Reading a nanobody against YheE family protein, one variant at a time

The target is YheE family protein from Bacillaceae, and the sequence shown may be one domain of it.

Target sequence: MISHFTYERLFSNSEIPGWKINFFYKQRPYSGIYHSNGRIEWLLEAPDLENAANIESYIHELMLYHVYE

Starting nanobody, the first parent sequence, numbered straight along the chain: EVQLVESGGGLVQPGGSLRLSCAASGRTFSFVIMGWFRQAPGQEREFVALITRGGSWTDYSDSAKGRFTISRDNAKNTVYLQMNSLKPEDTGVYFCAADEAFPTDGEYWGQGTQVTVSS

In silico complex, binder last:
């Protein structure tokens, strides 16, 4: 389960496309860039490969909710 | 203690080139994004360029594209900004910035280095 999901503009700067996202998964911290085309680039290591599609789909839903509110 | 120290600024004529350096120390393993910003007198600090730790993504402001190149040397924990075809409107204080991975998630800024483009 993903917990403590946050998102922010890179360096608090709207000129830079995309968002820095942060969350915990299985008690480990993760950080990524959510690009404007919906692609996620992991900044250190990616979450669990066996669940990667589900994790990315859930993050995409979270970003759609937050970005379009 | 995290520190970012910029160098390489100076006075240059229009059309000239400068190479800025940003030496990082402290928890450099956790720096996942680094970048360059600039501020002219009376203006807000503006984005110039960024690079991810792995180098897989770089991005530039519209004013920097085609003239400036960001690069990094991981062995030296140093990020560079090669600035070519400099114009008077590039004048300002150039700041290095770094962002840490979650959960520390710190944002750090250097003291700045002055770049003056003038005849």
């Amino acid at each position: 389960m993903i917990s403590h999901f946050t998102y922010e503009r890179l360096f608090s700067n709207s000129e830079i496309p995309g968002w820095k996202i942060n969350f915990f998964y299985k008690q480990r911290p993760y950080s990524g860039i959510y690009h404007s085309n919906g692609r996620i680039e992991w900044l250190l290591e990616a979450p669990d490969l066996e669940n990667a599609a589900n994790i990315e789909s859930y993050i995409h839903e979270l970003m759609l909710y937050h970005v379009y509110e | 203690e995290v520190q970012l120290v910029e160098s390489g600024g100076g006075l240059v004529q229009p059309g000239g080139s400068l190479r800025l350096s940003c030496a990082a120390s402290g928890r450099t393993f956790s720096f996942v994004i680094m970048g360059w910003f600039r501020q002219a007198p009376g203006q807000e600090r503006e984005f110039v360029a960024l690079i991810t730790r792995g180098g897989s993504w770089t991005d530039y402001s519209d004013s920097a594209k085609g003239r400036f190149t960001i690069s990094r040397d991981n062995a030296k924990n140093t990020v560079y900004l090669q600035m070519n075809s400099l114009k008077p409107e590039d004048t300002g204080v150039y700041f290095c910035a770094a962002d840490e991975a979650f959960p520390t998630d710190g944002e750090y800024w250097g003291q700045g280095t002055q770049v003056t483009v003038s005849s």

Every structure and every effect on binding described here is a model's reasonable guess, not a laboratory measurement.

What happens when the parent sequence takes G35R + R53E + D59P? In the parent, the binder's Gly35 (CDR1) lies near target Phe11, Arg53 (CDR2) near target Leu44, and Asp59 (CDR2) near target Ile16 and Pro17, all lightly.

Prediction: this variant is predicted to weaken binding, so the parent sequence stays. Arg35 gains a side-chain hydrogen bond to the backbone of target Leu10, Glu53 rests on Leu44, and Pro59 reaches Phe11 and Ile16. Meanwhile the binder's Ile33 and Phe37 lose target Phe11, which may cost more than the new contacts give.

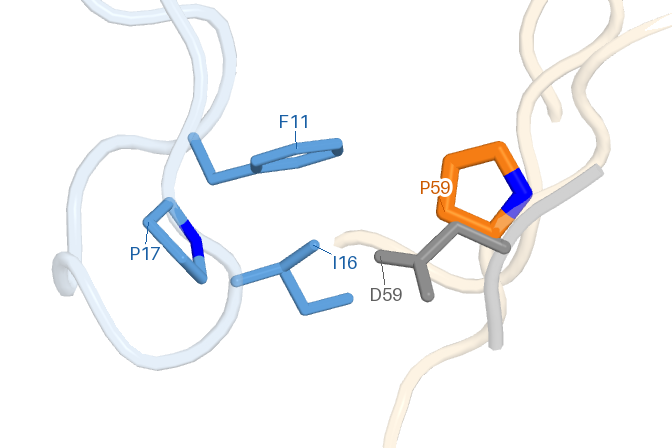
Close-up of D59P, with the old side chain gray, the new one orange and target residues Phe11, Ile16 and Pro17 blue. These views use one predicted model apiece and draw its polar contacts as dashes; only those that persist from model to model count as bonds in the text.

Now consider F31V + W57Y + F102Y. Phe31 (CDR1) has no lasting contact with the target. Trp57 (CDR2) covers target Leu10, Ile33 and His35. Phe102 (CDR3) sits against target Asn22, Phe23, Phe24 and Pro29, and its backbone hydrogen-bonds to Ser31. Does trading these aromatics help?

Prediction: the three swaps together are predicted to stabilize the complex, and the variant becomes the parent sequence. Tyr57 now lies on target Ile33, His35 and Glu41, while Tyr102 keeps only Asn22. The contact list has, if anything, shrunk, so it does not explain the gain.

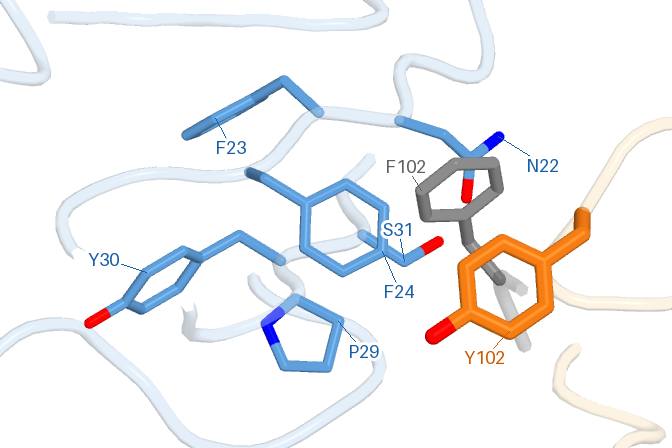
Close-up of F102Y, with target residues Asn22, Phe23, Phe24, Pro29, Tyr30 and Ser31.

Could smaller, polar side chains do the same work? The variant is Y57S + A97S. Tyr57 covers target Ile33, His35 and Glu41; Ala97 (CDR3) sits against target Phe11.

Prediction: binding is predicted to weaken greatly, and the parent sequence is kept. Ser57 hydrogen-bonds to target Glu41 but no longer covers Ile33 or His35, while Ser97 still meets Phe11. Losing the broad aromatic ring probably costs more than the hydrogen bond returns, though the two swaps were not separated.

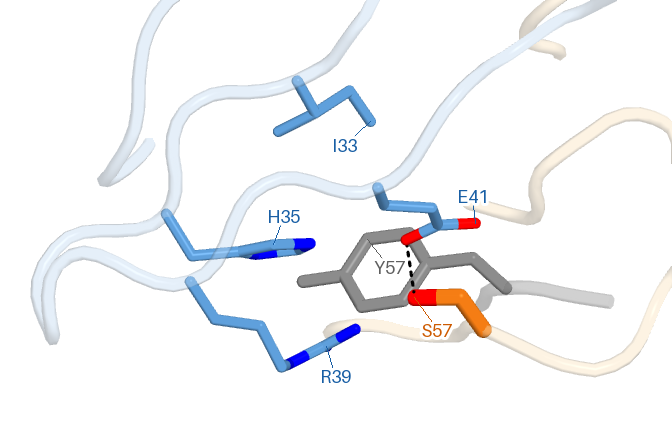
Close-up of Y57S, with target residues Ile33, His35, Arg39 and Glu41.

How much does a negative charge in CDR3 matter? Take D59I + D99N + A101S. Asp59 only skirts target Pro17. Asp99 (CDR3) forms a salt bridge with target Lys20, hydrogen-bonds to the backbone of Phe11 and touches both residues, despite having the negatively charged Glu8 nearby. Ala101 (CDR3) rests on target Leu44, and its backbone hydrogen-bonds to Asn22.

Prediction: the variant is predicted to destabilize the complex by a large margin, so the parent sequence stands. Asn99 still hydrogen-bonds to Lys20 and to the backbone of Leu10, but it has no charge to form a salt bridge. Ser101 only grazes Leu43, and Ile59 grazes Ile16 and Pro17. The lost charge pairing is a likely contributor, not a proven one.

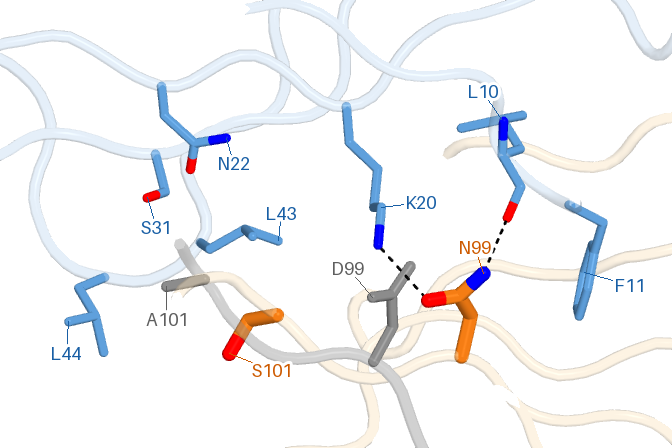
Close-up of D99N and A101S, with target residues Leu10, Phe11, Lys20, Asn22, Ser31, Leu43 and Leu44.

What of T52I + E100L + P103V? Thr52 (CDR2) rests on target Leu43. Glu100 (CDR3) reaches target Lys20 through a backbone hydrogen bond. Pro103 (CDR3) lightly meets target Thr6, Glu8 and Asn22.

Prediction: this variant is predicted to strengthen binding and becomes the parent sequence. Ile52 covers target Glu41 as well as Leu43, Leu100 keeps its backbone bond to Lys20, and the backbone of Val103 now hydrogen-bonds to Lys20 and Asn22. Greasier contact and extra backbone bonding may both help, but the swaps' shares are unknown.

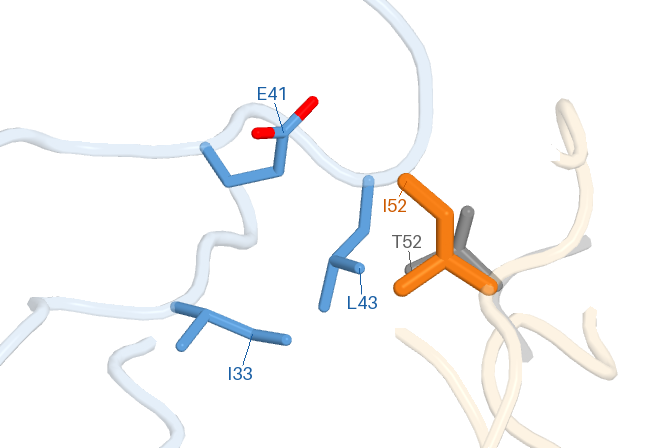
Close-up of T52I, with target residues Ile33, Glu41 and Leu43.

Next, I33V + L50S + D59L. The binder's Ile33 (CDR1) is buried against target Phe11, Ile33 and Leu43. Leu50 (CDR2) lies close to target Leu10, Phe11 and Ile16, and Asp59 skims Ile16 and Pro17. Can this patch tolerate the change?

Prediction: a large loss of binding is predicted, and the parent sequence is retained. The model finds no placement it trusts, so there are no new contacts to read. Trimming Ile33 and putting a polar serine at 50 would both be expected to thin the greasy contact, but which swap matters most is unresolved.

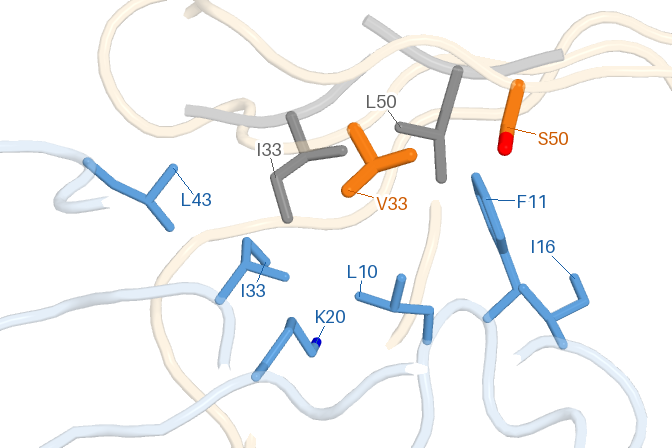
Close-up of I33V and L50S, with target residues Leu10, Phe11, Ile16, Lys20, Ile33 and Leu43.

Can residues that never touch the target matter? In S30R + G54S, neither Ser30 (CDR1) nor Gly54 (CDR2) has a lasting contact with it.

Prediction: the pair is predicted to strengthen binding, and the variant becomes the parent sequence. Yet Arg30 and Ser54 make no lasting contact either. The contacts leave this gain unexplained.

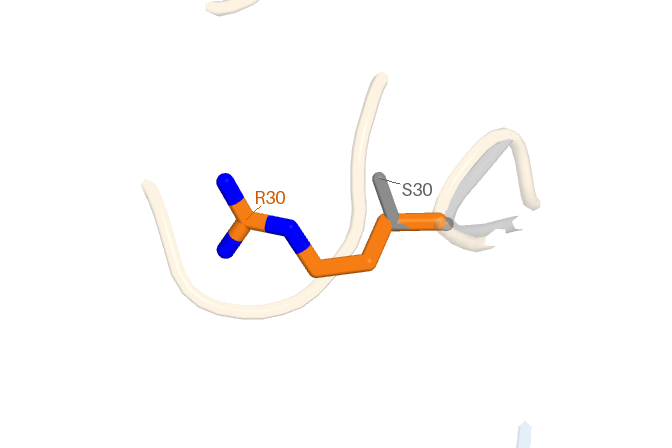
Close-up of S30R, where no target residue is close enough to be drawn.

Suppose one position grows while two others lose something: L50Y + D99N + L100G. Leu50 lies near target Leu10 and Ile16, Asp99 holds its salt bridge with Lys20, and Leu100 makes a backbone hydrogen bond to that same lysine.

Prediction: this variant is predicted to destabilize the complex, leaving the parent sequence in place. Tyr50 does gain contact with target Leu10, Ile16 and Ile33, and Gly100 keeps the backbone bond. Asn99 hydrogen-bonds to Lys20 and the Leu10 backbone, but without the charge pairing, whose loss may outweigh the added ring.

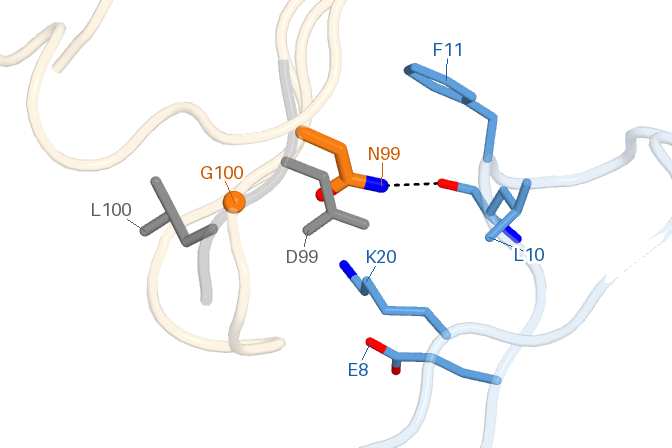
Close-up of D99N and L100G, with target residues Glu8, Leu10, Phe11 and Lys20.

What if CDR3 turns greasier, with D99V + A101W + E107L? Asp99 is salt-bridged to target Lys20, Ala101 rests on Leu44, and Glu107 (CDR3) lies on Phe11 while its side chain hydrogen-bonds to Ser12 and to that residue's backbone.

Prediction: binding is predicted to fall drastically, so the parent sequence remains. No trustworthy placement emerges, and new contacts cannot be described. Valine cannot pair with a lysine's charge and leucine cannot hydrogen-bond through its side chain, which probably contributes; the tryptophan's share is unknown.

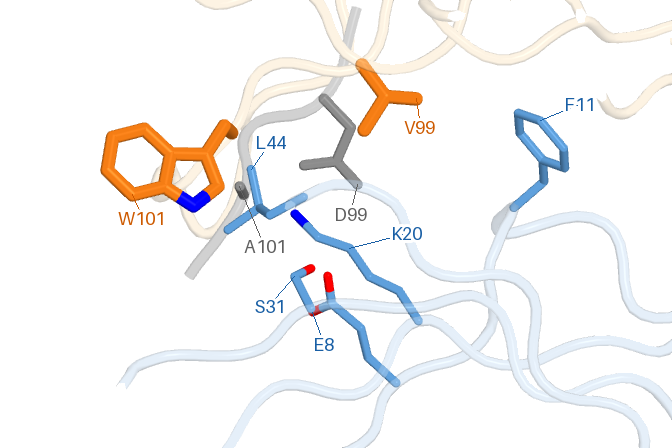
Close-up of D99V and A101W, with target residues Glu8, Phe11, Lys20, Ser31 and Leu44.

Can a larger side chain at 50 make up for a more polar one at 33? The variant is I33T + L50F + R53G. The binder's Ile33 covers target Phe11, Ile33 and Leu43; Leu50 lies near Leu10 and Ile16; Arg53 rests on Leu44.

Prediction: the complex is predicted to be strongly destabilized, and the parent sequence carries on. Phe50 gains target Leu10, Phe11, Ile16 and Ile33, but Thr33 keeps only Phe11 and Gly53 loses the target altogether. The polar threonine is probably a poorer match for this greasy patch, though three swaps moved together.

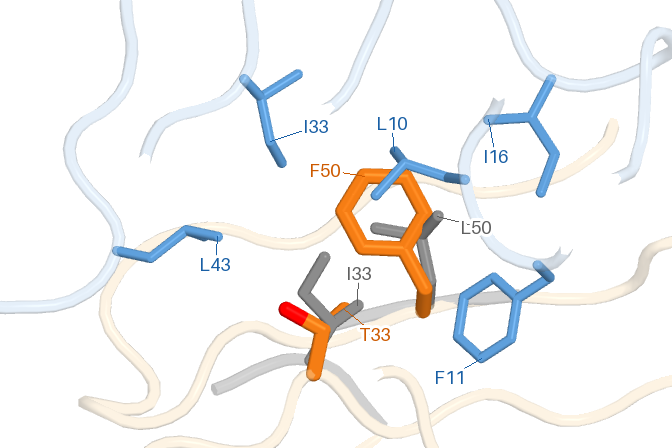
Close-up of I33T and L50F, with target residues Leu10, Phe11, Ile16, Ile33 and Leu43.

Would a bigger aromatic in CDR3 do better? Take I33L + A97G + Y102W. The binder's Ile33 covers target Phe11, Ile33 and Leu43, and Ala97 sits on Phe11. Tyr102 covers Pro29, Tyr30, Ser31 and Leu44, with backbone hydrogen bonds to Asn22 and Ser31.

Prediction: this variant is predicted to weaken binding; the parent sequence is unchanged. Trp102 shifts to target His4, Asn22, Phe23, Phe24 and Pro29 and loses its backbone bond to Ser31. Leu33 meets Leu10 and Phe11, while Gly97 only grazes Phe11. The rearranged CDR3 contacts may be the cost, but no single swap can be blamed.

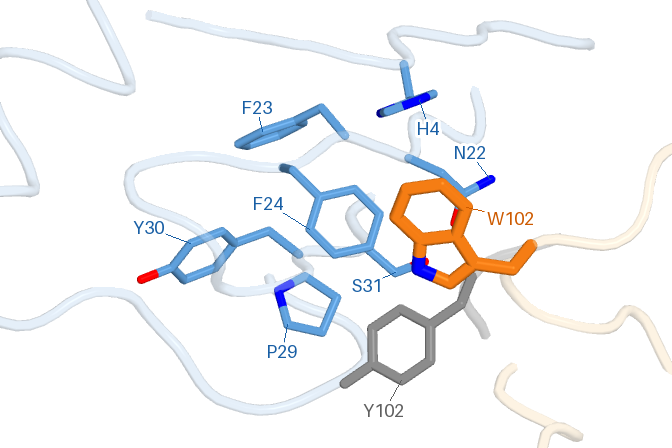
Close-up of Y102W, with target residues His4, Asn22, Phe23, Phe24, Pro29, Tyr30 and Ser31.

Is the ring at 102 needed at all? Consider L100H + Y102V + V103I. Leu100 and Val103 both hydrogen-bond to target Lys20 through their backbones, Val103 also to Asn22. Tyr102 has the contacts just described for the parent.

Prediction: the swaps are predicted to destabilize the complex, and the parent sequence stays. His100 keeps its backbone bond, and Val102 keeps both of its own while lying on target Phe24 and Pro29. Ile103, however, loses all lasting contact. Less aromatic surface and fewer backbone bonds plausibly add up.

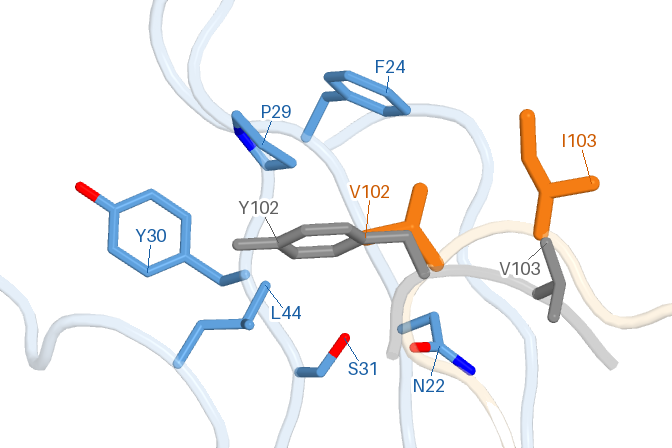
Close-up of Y102V and V103I, with target residues Asn22, Phe24, Pro29, Tyr30, Ser31 and Leu44.

What if three contact residues all become valine, as I33V + Y57V + Y102V? In the parent, Ile33 covers target Phe11, Ile33 and Leu43; Tyr57 covers Ile33, His35 and Glu41; Tyr102 spans Pro29 to Ser31 and Leu44.

Prediction: a large weakening of binding is predicted, so the parent sequence holds. Val33 keeps only target Phe11, Val57 only His35, and Val102 moves to Lys20 and Asn22. The likely reason is simple: smaller side chains cover less of the target.

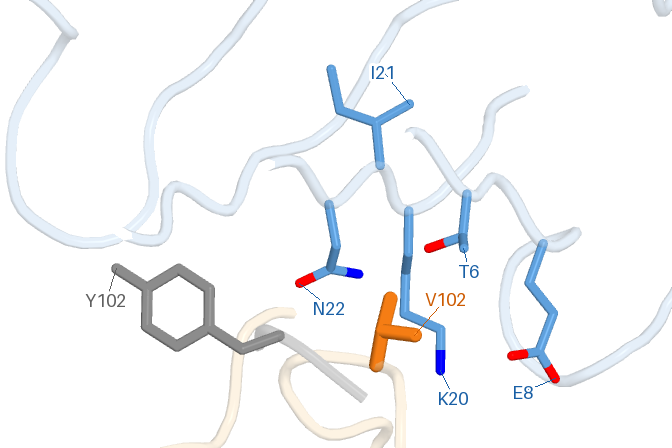
Close-up of Y102V, with the old binder laid onto the new pose and target residues Thr6, Glu8, Lys20, Ile21 and Asn22.

Can a positive charge replace the ring at 57? The variant is Y57R + L100I + E107I. Tyr57 lies on target Ile33, His35 and Glu41, Leu100 has its backbone bond to Lys20, and Glu107 pairs contact with Phe11 and hydrogen bonds to Ser12.

Prediction: the variant is predicted to weaken binding and is not carried forward. Arg57 hydrogen-bonds to target His35 and the Pro17 backbone, but leaves Ile33 and Glu41. Ile100 keeps its backbone bond, while Ile107 keeps Phe11 and loses Ser12. Giving up side-chain hydrogen bonding at 107 may be part of the cost.

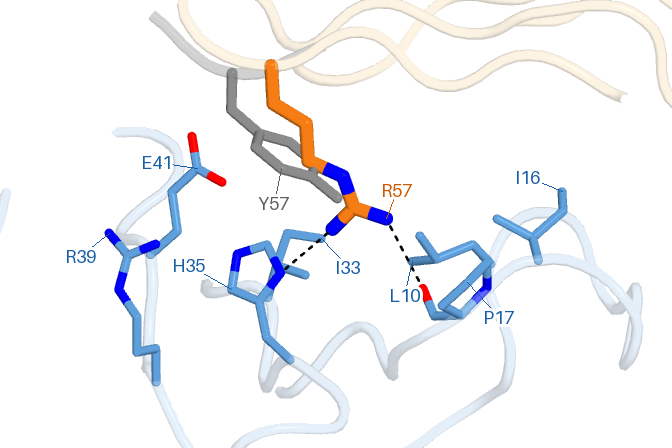
Close-up of Y57R, with target residues Leu10, Ile16, Pro17, Ile33, His35, Arg39 and Glu41.

Does adding tryptophans offset a loss at 57? Try Y57S + A97W + Y102W. Tyr57 covers target Ile33, His35 and Glu41, the small Ala97 sits on Phe11, and Tyr102 rests on Pro29, Tyr30, Ser31 and Leu44.

Prediction: the complex is predicted to be far less stable, and the parent sequence is kept. Ser57 hydrogen-bonds to target Glu41 only. Trp102 holds much of its site and adds a side-chain bond to Ser31, yet Trp97 merely grazes Leu10, and the binder's Ile33, Asp99 and Glu107 all lose Phe11. The bulk at 97 may be crowding out those neighbors.

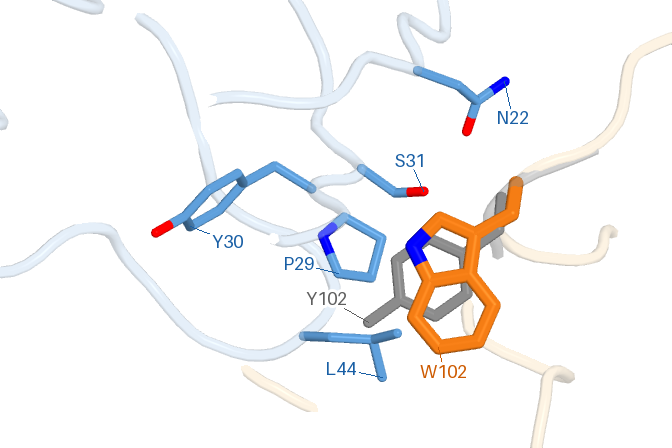
Close-up of Y102W, with target residues Asn22, Pro29, Tyr30, Ser31 and Leu44.

What does D99G + V103I do? Asp99 brings the salt bridge to target Lys20 and contact with Phe11. Val103 offers backbone hydrogen bonds to Lys20 and Asn22.

Prediction: binding is predicted to weaken greatly, leaving the parent sequence as it was. Ile103 actually spreads over target Thr6, Tyr7, Glu8, Lys20 and Asn22, but Gly99 only skims Phe11. Removing the charged side chain is the likelier culprit, given how much contact Ile103 gains.

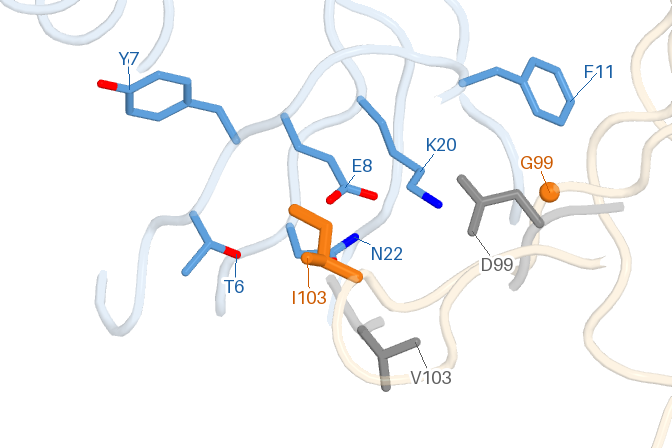
Close-up of V103I and D99G, with target residues Thr6, Tyr7, Glu8, Phe11, Lys20 and Asn22.

How about G35N + L100N + Y102I? Gly35 lies lightly by target Phe11, Leu100 makes its backbone bond to Lys20, and Tyr102 covers Pro29, Tyr30, Ser31 and Leu44.

Prediction: this variant is predicted to destabilize the complex severely, so the parent sequence survives. The model settles on no reliable placement. Losing the aromatic ring at 102 may contribute, but the contacts cannot show it.

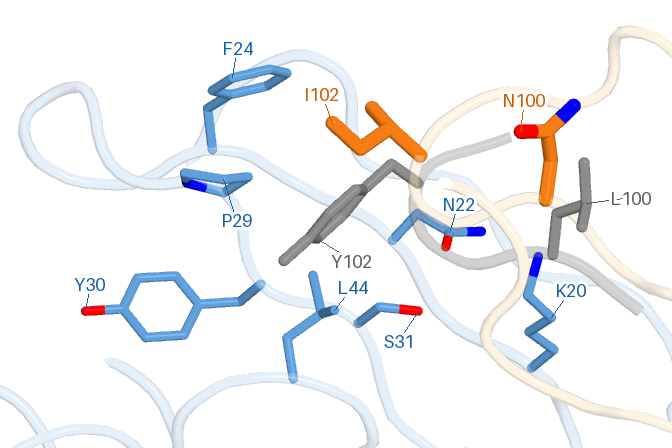
Close-up of Y102I and L100N, with target residues Lys20, Asn22, Phe24, Pro29, Tyr30, Ser31 and Leu44.

Would two extra phenylalanines help, as D59F + A97F? Asp59 only skirts target Ile16 and Pro17, and Ala97 sits on Phe11.

Prediction: a large loss of binding is predicted, and the parent sequence stays. Phe59 settles onto target Ile16 and Pro17, and Phe97 still meets Phe11. But the binder's Ile33 loses target Phe11 and Ile33, and its Phe37 loses Ile16. Added bulk probably disturbs contacts that were already good.

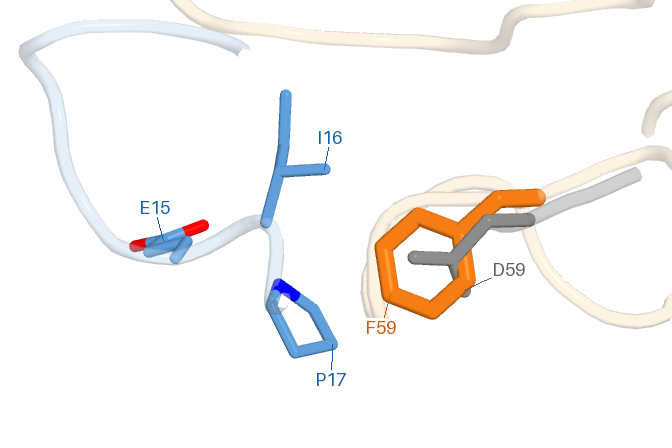
Close-up of D59F, with target residues Glu15, Ile16 and Pro17.

And I33V + D99A + Y102S? The binder's Ile33 covers target Phe11, Ile33 and Leu43, Asp99 is salt-bridged to Lys20, and Tyr102 lies across Pro29, Tyr30, Ser31 and Leu44.

Prediction: the three swaps are predicted to weaken binding severely, and the parent sequence is again retained. No dependable placement appears. Less greasy surface, no charge at 99 and no ring at 102 would all be expected to hurt, in unknown proportions.

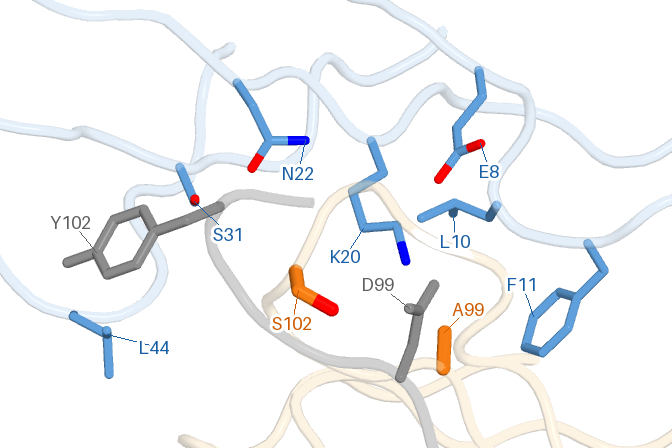
Close-up of Y102S and D99A, with target residues Glu8, Leu10, Phe11, Lys20, Asn22, Ser31 and Leu44.

The best design overall is therefore the parent sequence reached with S30R + G54S, which also carries F31V, W57Y, F102Y, T52I, E100L and P103V. It is predicted to bind far better than the starting nanobody.

Final nanobody: EVQLVESGGGLVQPGGSLRLSCAASGRTFRVVIMGWFRQAPGQEREFVALIIRSGSYTDYSDSAKGRFTISRDNAKNTVYLQMNSLKPEDTGVYFCAADLAYVTDGEYWGQGTQVTVSS

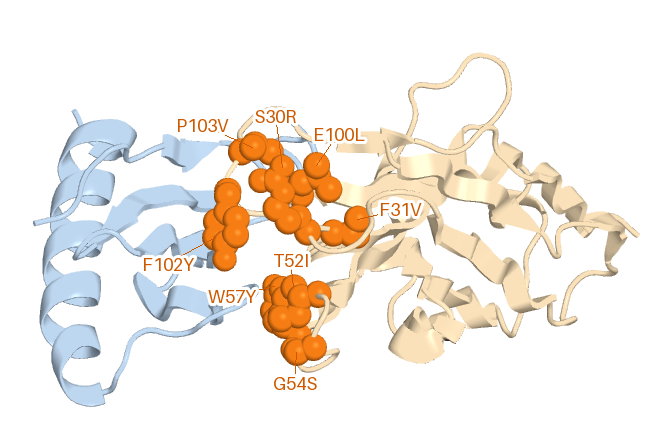
The whole final complex, with the target pale blue, the binder pale orange and the side chains that differ from the start shown as orange spheres.

What does this target want from a binder? The predictions favor a greasy center, with the binder's Ile33 against target Phe11, Ile33 and Leu43, and Ile52 beside it on Leu43 and Glu41. Valine, threonine and leucine at 33 all came in losing variants. Leu50 also seems best left alone: serine, tyrosine and phenylalanine there fared no better, even when the rings gained contact.

At 57 and 102, tyrosine is favored. Serine, valine and arginine at 57 all came with losses, as did tryptophan, valine, isoleucine and serine at 102. At 99, the predictions favor a negative side chain facing target Lys20; asparagine, valine, glycine and alanine each appeared in weaker variants. Glu107, which hydrogen-bonds to target Ser12, likewise looks better than leucine or isoleucine.

Position 97 appears to want something small but not absent: alanine was kept over serine, glycine, tryptophan and phenylalanine. At 100 and 103, the backbone makes the hydrogen bonds, and leucine and valine are the favored residues. The things to avoid are bulk at 97, an uncharged residue at 99, and greasy replacements for Asp59, none of which came with a gain.

These lessons carry doubt, because every variant combined swaps and none isolates a single position. The gain that came with Arg30 and Ser54 is also a reminder that contacts alone do not account for every prediction.